User: The target is a chitin-binding type-3 domain-containing protein, possibly just one domain of it.

Target sequence: MRNDILEQAQEIRTSIDSVTGTLADADAAKNPMLFLPWEADTKYAVGDRRRHGGKVYKCLQAHTSQADWEPPAVPALWVVVNVSSPGTIDDPIQASRGMEYEYGKYYLDPEDKKTYLCKRLNETGTIVLYYLPHELIGQYFEEVT

Starting minibinder: MSVEEFVEEFRRRLKDLIRQAVEDLVREGVSDEEAIDLVIEEMLAIFGPRLDLIRAVAEEFREERRRQ

The two are predicted to dock like this:
């Protein structure tokens, strides 16, 4: 890869790392893709934020993680950073890449500014998707007119 | 500038860098699909393999290229 491409990629990475380090919790919750995933055997400090299962979690107590201590299993160590919107057609959840999407909820796509319904046949529950709704029309999302 | 606008600008810049790197490999005779895979692996070394942002942007680029 050419040096000029490498330098620009490193600048982009540095900018993302700076942004994630300073994001308010409300913005962090909307942008899980920007965060590094939770890992086992890793030292965490209070306030560290990591992605797991399409959500952002904040570390509550300094510790070294273990394989069976995924954030949902250890609420004494991790709290979910919540998305506040109910996901109705009039108050949709802001979509983000890497987010946990719930079937039957409405999402606002930040790129095209349109609202989408998360739907696939008779599916229920949730799914983690690394694409925005407009990229998965007919698969996981229907455009709302 | 909103966080969403900030993210979209970085995605656009990153896609352009991926495109430039892929086009360099294609000019050297590498197939489109192989060139994209090679660029993904090299970009992951820069961004850390756990950001997943690189994979999402590269897959968007791959789909756009397939439509051409």
């Amino acid at each position: 890869m050419r040096n000029d491409i490498l330098e620009q990629a490193q600048e982009i990475r540095t900018s993302i790392d700076s942004v994630t380090g300073t994001l308010a919790d409300a913005d962090a919750a909307k942008n899980p893709m920007l965060f590094l995933p939770w890992e086992a055997d890793t030292k965490y400090a209070v306030g560290d934020r990591r992605r797991h299962g399409g959500k952002v979690y904040k570390c509550l107590q300094a510790h070294t993680s273990q394989a069976d201590w995924e954030p949902p299993a250890v609420p004494a160590l991790w709290v979910v950073v919540n998305v506040s919107s109910p996901g109705t057609i009039d108050d949709p959840i802001q979509a983000s890449r890497g987010m946990e999407y719930e079937y039957g909820k409405y999402y606002l796509d930040p790129e095209d500014k349109k609202t989408y319904l998360c739907k696939r046949l008779n599916e229920t529950g949730t799914i983690v998707l690394y694409y925005l709704p407009h990229e998965l029309i007919g698969q996981y999302f229907e455009e709302v007119t | 500038m909103s966080v969403e606008e900030f993210v979209e600008e970085f995605r656009r810049r990153l896609k352009d860098l991926i495109r430039q790197a892929v086009e360099d490999l294609v000019r050297e005779g590498v197939s489109d699909e192989e060139a994209i895979d090679l660029v993904i692996e090299e970009m992951l070394a820069i961004f850390g393999p756990r950001l997943d942002l690189i994979r999402a942007v590269a897959e968007e680029f791959r789909e756009e290229r397939r439509r051409q």

How does the binder sit?

Expert: Its first two helices lie against a helical stretch of the target, covering Ile5, Ala9, Ile12 and Ile16. The following loop and third helix reach the target's Met33, Leu36 and Arg51. All structures and binding outcomes here are computed, not measured. Each trial makes swaps in the parent, the best binder so far, and is compared with it.

User: Ala21, in the binder's first helix, grazes target Met1 and Ile5. Does A21I reduce affinity?

Expert: Yes, predicted affinity decreases. Ile21 rests on target Ile5, but binder Met43 loses target Met1. A stiff, branched side chain may disturb the neighboring packing.

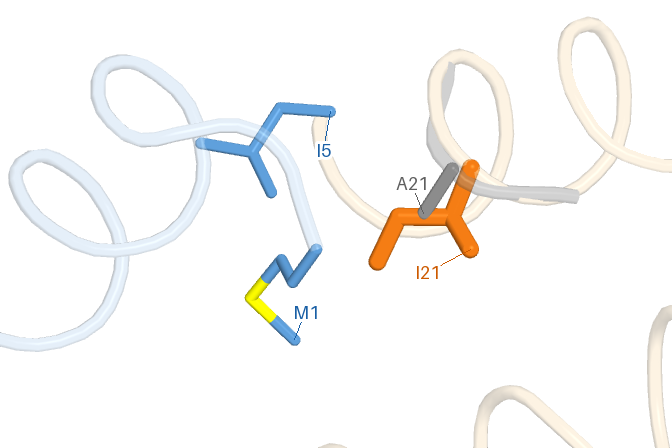
A21I beside target Met1 and Ile5, with the old side chain gray, the new one orange and target residues blue. The close-ups each come from a single predicted structure, whose polar contacts are dashed; only those that persist from model to model count as bonds in the text.

User: Nearby, binder Leu17 lies against target Ile5, Gln8 and Ala9. What happens to binding with L17F?

Expert: It likely drops sharply. No reliable bound arrangement emerges, perhaps because the ring is too bulky for this spot.

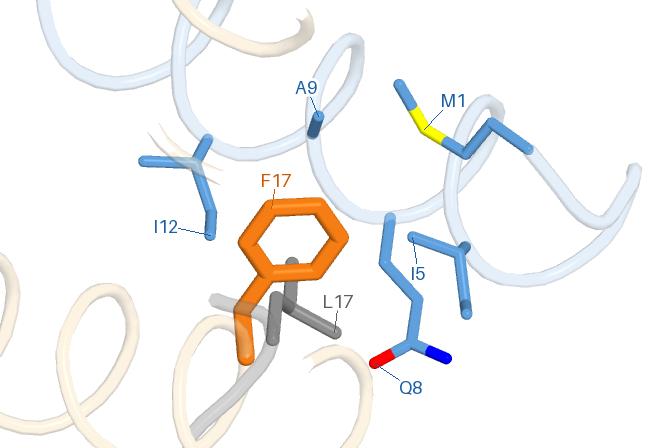
L17F with target Ile5, Gln8, Ala9 and Ile12.

User: Arg50, in the binder's loop, touches target Leu36. Does R50D make the binder stickier?

Expert: No, it is predicted to be far less sticky. Asp50 pairs with target Arg51, while the first helix loses target Gln94 and Arg97. The short acid may favor a shifted, poorer fit.

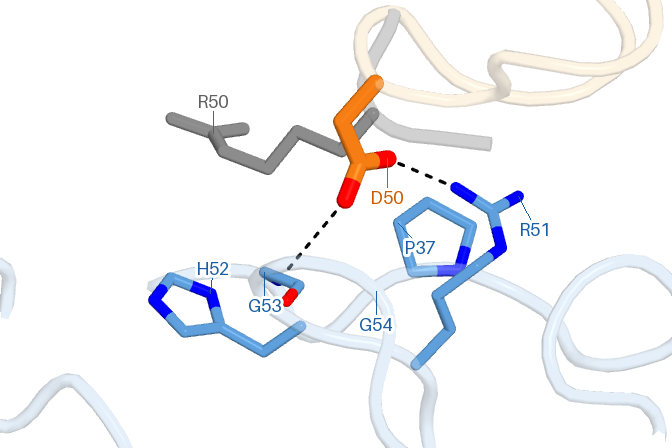
R50D near target Pro37 and Arg51, with the old binder laid onto the new pose.

User: Binder Phe10 covers target Ile12 and Ile16, and Met43, in the second helix, meets target Met1 and Ala9. Will F10L with M43F engage the target more strongly?

Expert: Yes, more strongly in the prediction, so this becomes the parent. Leu10 keeps both isoleucines, and Phe43 touches target Met1 and Ile5. The hydrophobic surfaces may fit together better, though neither swap can be credited alone.

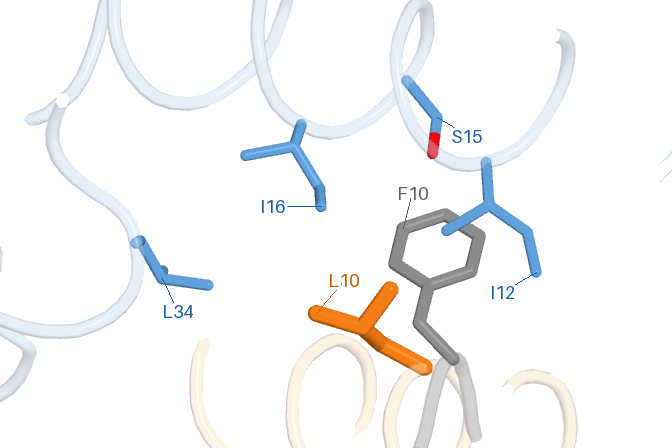
F10L with target Ile12, Ser15, Ile16 and Leu34.

User: Binder Arg50 now touches target Ile16 and Leu36, forms a salt bridge with Asp17 and hydrogen-bonds to Leu34's backbone. Is the R50L variant going to bind worse?

Expert: Yes, it is expected to bind worse. Leu50 nestles among target Arg13, Ile16 and Leu34 through Leu36, but cannot make either polar bond. Nonpolar packing apparently does not replace them.

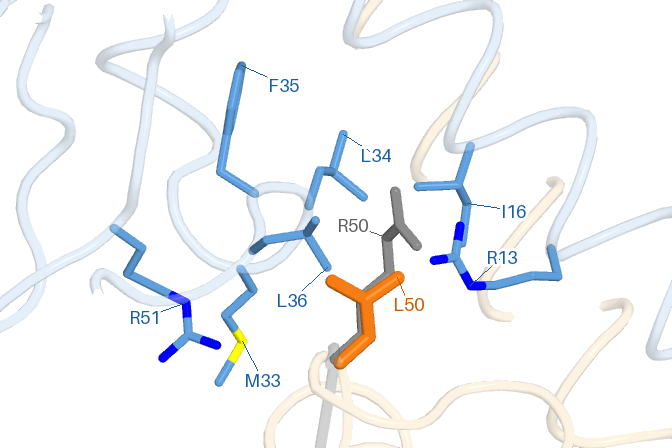
R50L with target Arg13, Ile16, Leu34, Phe35 and Leu36.

User: Binder Leu10 contacts target Ile12 and Ile16, and Arg50 has those polar bonds. How does L10F with R50K look?

Expert: Poor; modelled binding deteriorates greatly. Phe10 moves to target Ser15, Ile16 and Val19, and binder Phe6 loses Ser15. Lys50 keeps both polar bonds but lets go of target Leu36. Either change could be responsible.

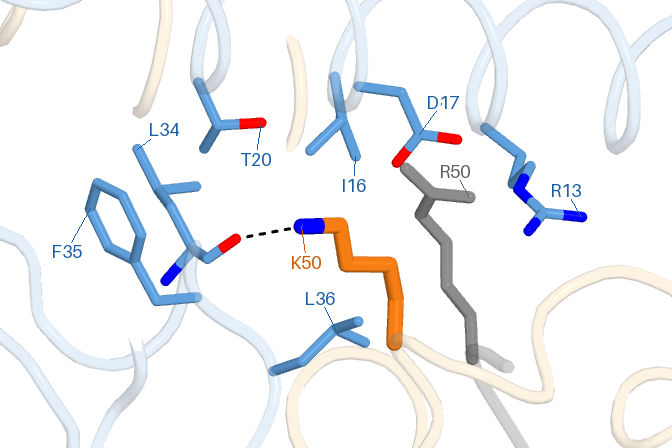
R50K with target Ile16, Asp17, Leu34 and Leu36.

User: Phe47, in the binder's second helix, touches target Ala9, Ile12 and Arg13, while Arg50 holds Asp17 and Leu34. Does F47L with R50F reduce affinity?

Expert: Yes, computed affinity decreases. Leu47 no longer reaches target Ile12, and Phe50 lies on hydrophobic residues without the polar bonds. Both losses may matter.

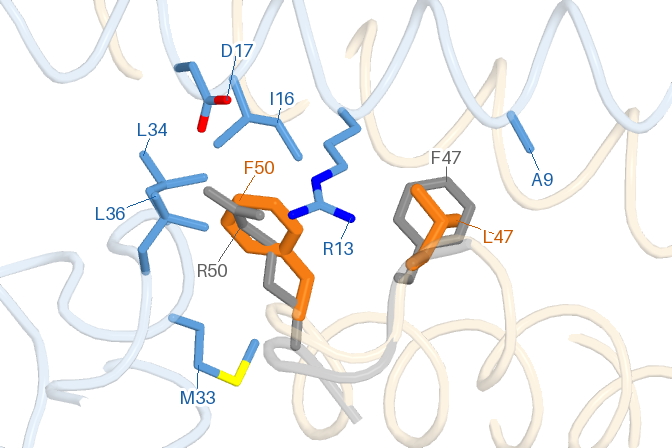
R50F and F47L near target Ala9, Arg13, Ile16 and Leu34, with the old binder laid onto the new pose.

User: Binder Leu10 sits on target Ile12 and Ile16, and Ala21 brushes Ile5. What happens with L10E and A21T?

Expert: Binding likely falls steeply, and the complex has no dependable structure. Burying a charge against isoleucines is a plausible cause, though Thr21 may contribute.

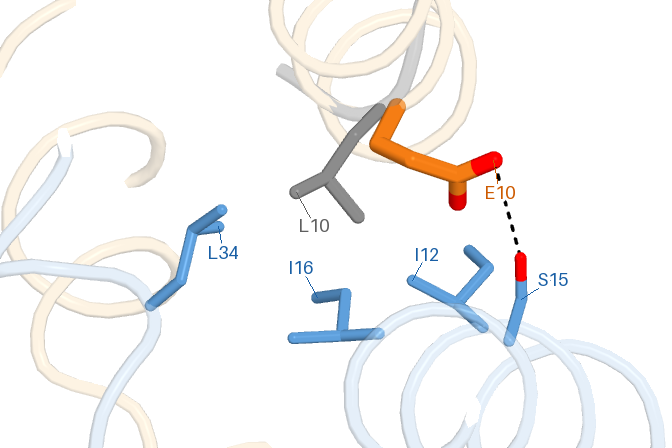
L10E with target Ile12, Ser15, Ile16 and Leu34.

User: Binder Arg13, in the first helix, touches target Ile12, and Glu42, in the second, touches Met1. Does R13F with E42Y make it stickier?

Expert: No, much less sticky by prediction. Both contacts persist and Tyr42 adds target Leu6, while binder Val7 loses target Leu34. These small changes do not explain so large a drop.

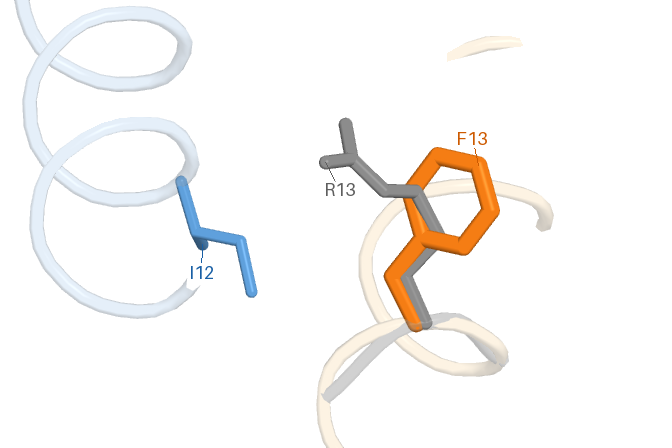
R13F beside target Ile12, with the old binder laid onto the new pose.

User: Val26, in the binder's first helix, has no lasting target contact, and Ala56, in the third, touches target Met33. Will V26I with A56S engage more strongly?

Expert: Yes, predicted binding strengthens, and both swaps carry forward. Neither new residue steadily touches the target, so the contacts leave the gain unexplained.

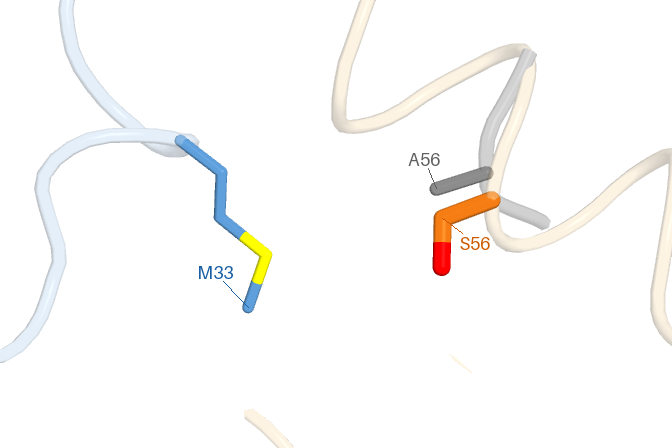
A56S near target Met33.

User: Pro49, in the binder's loop, rests on target Leu36 and Pro37. Is P49G going to bind worse?

Expert: No, it is predicted to bind better and becomes the parent. Gly49 only skims target Pro37, while binder Arg50 trades target Ile16 for Phe35 and nears Arg13. A more flexible loop may let that arginine settle better.

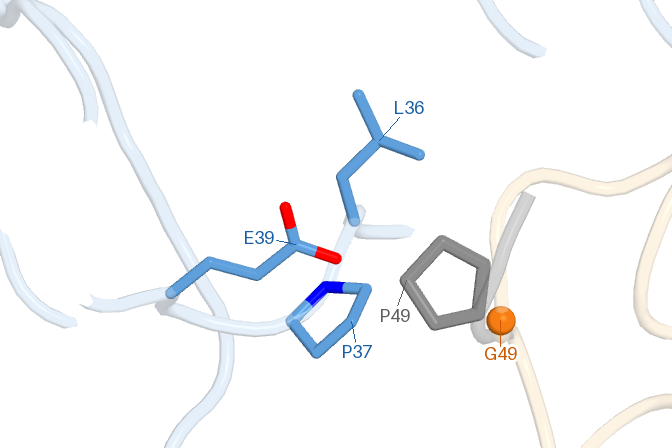
P49G with target Leu36, Pro37 and Glu39.

User: Binder Leu10 touches target Ile16, and Asp52, in the third helix, forms a salt bridge with target Arg51. How does L10R with D52E look?

Expert: Poor; expected binding weakens. Arg10 touches target Ile12 and hydrogen-bonds to Ser15. Glu52 lies against target Met33 and Arg51 without the salt bridge. That loss, or a charge on the hydrophobic patch, could be the cost.

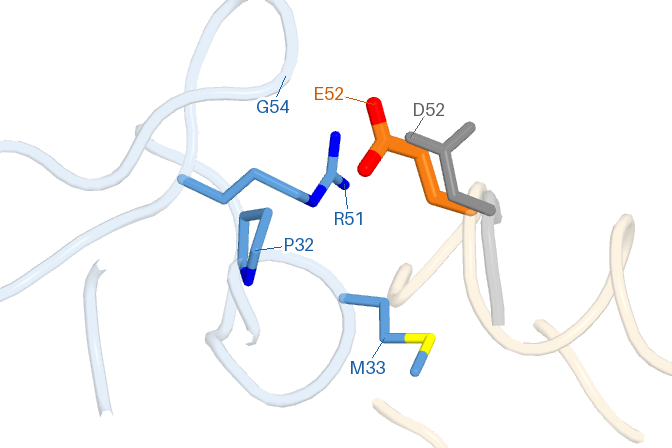
D52E with target Met33 and Arg51.

User: Binder Phe43 touches target Met1. Ile46, on the same helix, touches target Leu6 and Ala9, and its backbone bonds to Arg13. Does F43N with I46E reduce affinity?

Expert: Yes, modelled affinity decreases. Asn43 hardly reaches Met1, and Glu46 loses Leu6 while keeping Ala9 and the backbone bond. Polar side chains probably cover this greasy surface less well.

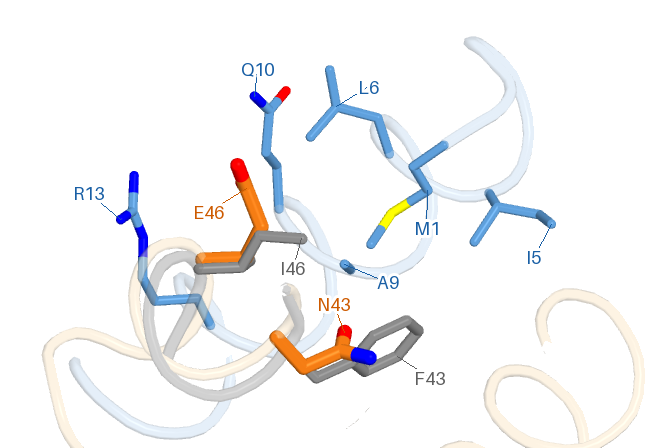
I46E and F43N with target Met1, Leu6, Ala9 and Arg13.

User: Binder Arg50 bonds to target Asp17 and Leu34's backbone, and lies along Leu34 through Leu36. What happens with R50K alone?

Expert: Binding likely drops a long way. Lys50 touches only target Pro37. Charge alone seems insufficient; arginine's flat, branched tip may be better at combining polar bonds with packing.

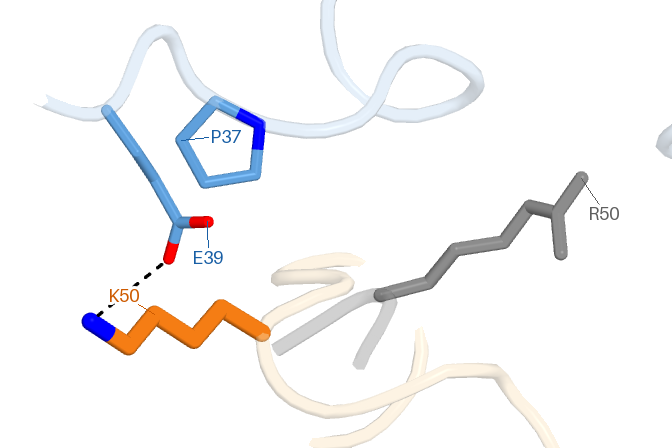
R50K near target Pro37 and Glu39, with the old binder laid onto the new pose.

User: Binder Leu10 meets target Ile16, and Phe43 meets Met1. Does L10R with F43N make it stickier?

Expert: No, far less sticky in the prediction. Arg10 touches target Ile12 and Ile16 and bonds to Ser15, but Asn43 has no stable contact. Binder Gln20 and Asp24 also lose their bonds to target Arg2. Making two hydrophobic positions polar may unsettle the fit.

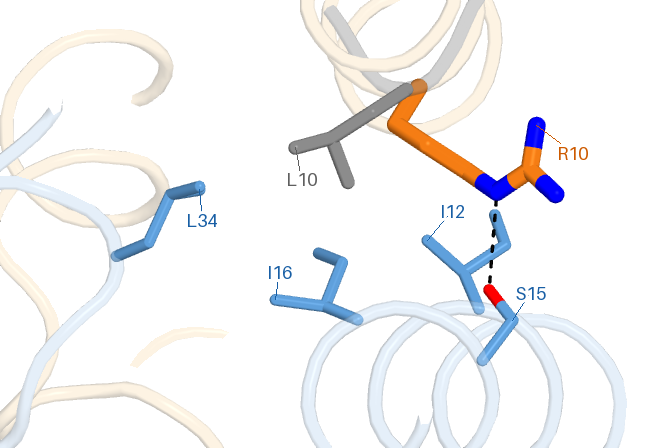
L10R with target Ile12, Ser15 and Ile16.

User: Phe6, in the binder's first helix, covers target Ser15, Ile16 and Val19, while Phe43 touches Met1. Will F6G with F43R engage more strongly?

Expert: No, much less strongly, as computed. Gly6 loses those contacts; Arg43 keeps Met1, but binder Ile46 slips off target Leu6 and Ala9. Glycine probably leaves a gap and loosens the helix, though Arg43 may share the blame.

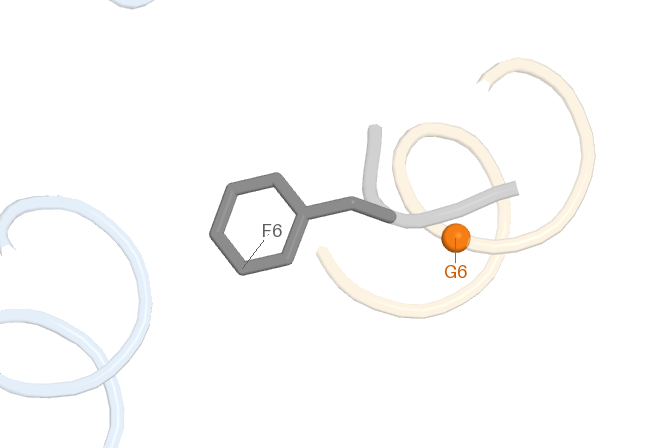
F6G, with the old binder laid onto the new pose and no target residue close enough to draw.

User: Val3, early in the binder's first helix, touches target Leu23 and Asp27, and Leu53, in the third, touches Met33. Is V3T with L53V going to bind worse?

Expert: Yes, it is predicted to bind far worse. Those contacts remain, and Thr3 adds a hydrogen bond to Asp27. Binder Val7 loses target Leu34 and Arg50 loses Phe35, but the contacts only partly account for the fall.

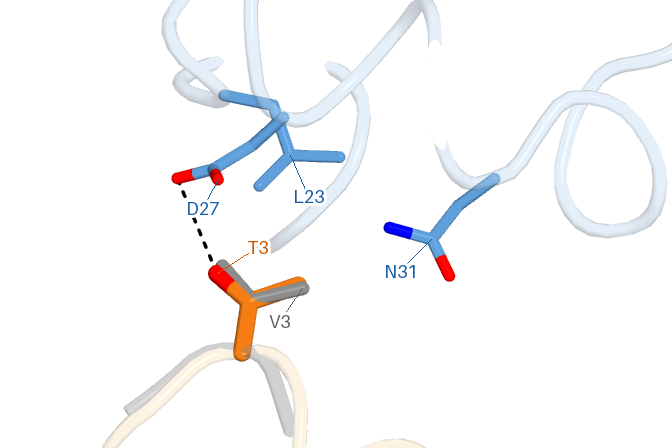
V3T with target Leu23, Asp27 and Asn31.

User: Binder Ala21 just brushes target Ile5. How does A21E look?

Expert: Unremarkable, with predicted binding about unchanged, so the parent stays. Glu21 touches target Met1. This edge position may accommodate a flexible side chain more easily than branched isoleucine.

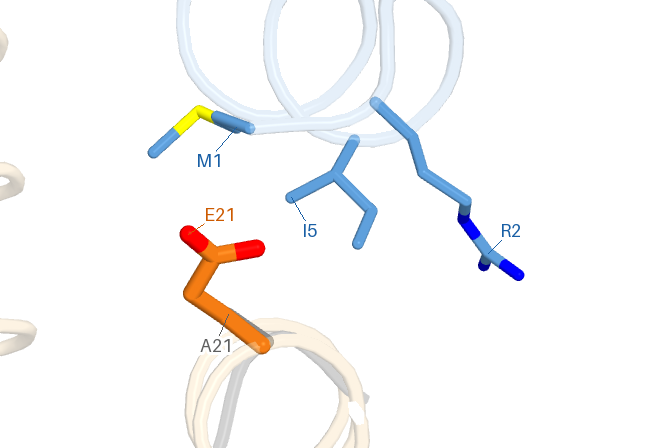
A21E with target Met1, Arg2 and Ile5.

User: Which design comes out best?

Expert: The one carrying F10L, V26I, M43F, P49G and A56S. It is predicted to bind far better than the start, with a confidently modelled interface.

Final sequence: MSVEEFVEELRRRLKDLIRQAVEDLIREGVSDEEAIDLVIEEFLAIFGGRLDLIRSVAEEFREERRRQ

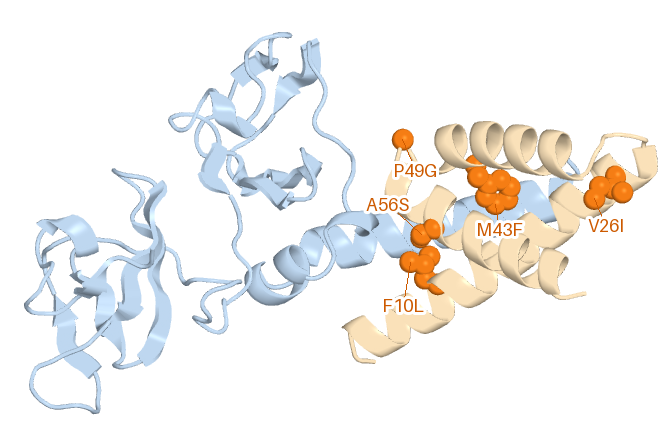
The final complex, with the target pale blue, the binder pale orange and side chains that differ from the start as orange spheres.

User: What does this target want from a binder?

Expert: The predictions favor hydrophobic cover along the target's helix from Ile5 to Val19, supplied by binder Phe6, Leu10, Leu17, Ile46 and Phe47, with Phe43 on target Met1. Binder Val3, Val7 and Leu53 extend that cover to target Leu23, Leu34 and Met33.

In the loop, they favor a flexible Gly49 beside Arg50, which bonds to target Asp17 and the Leu34 backbone. Around the edges, the best design pairs binder Arg13 with target Glu11, Gln20 and Asp24 with target Arg2, and Asp52 with target Arg51.

They argue against replacing binder Arg50, even with lysine, and against phenylalanine at 17 or isoleucine at 21. Polar or charged side chains at 10, 43 and 46 also look unfavorable, though that evidence comes only from paired swaps.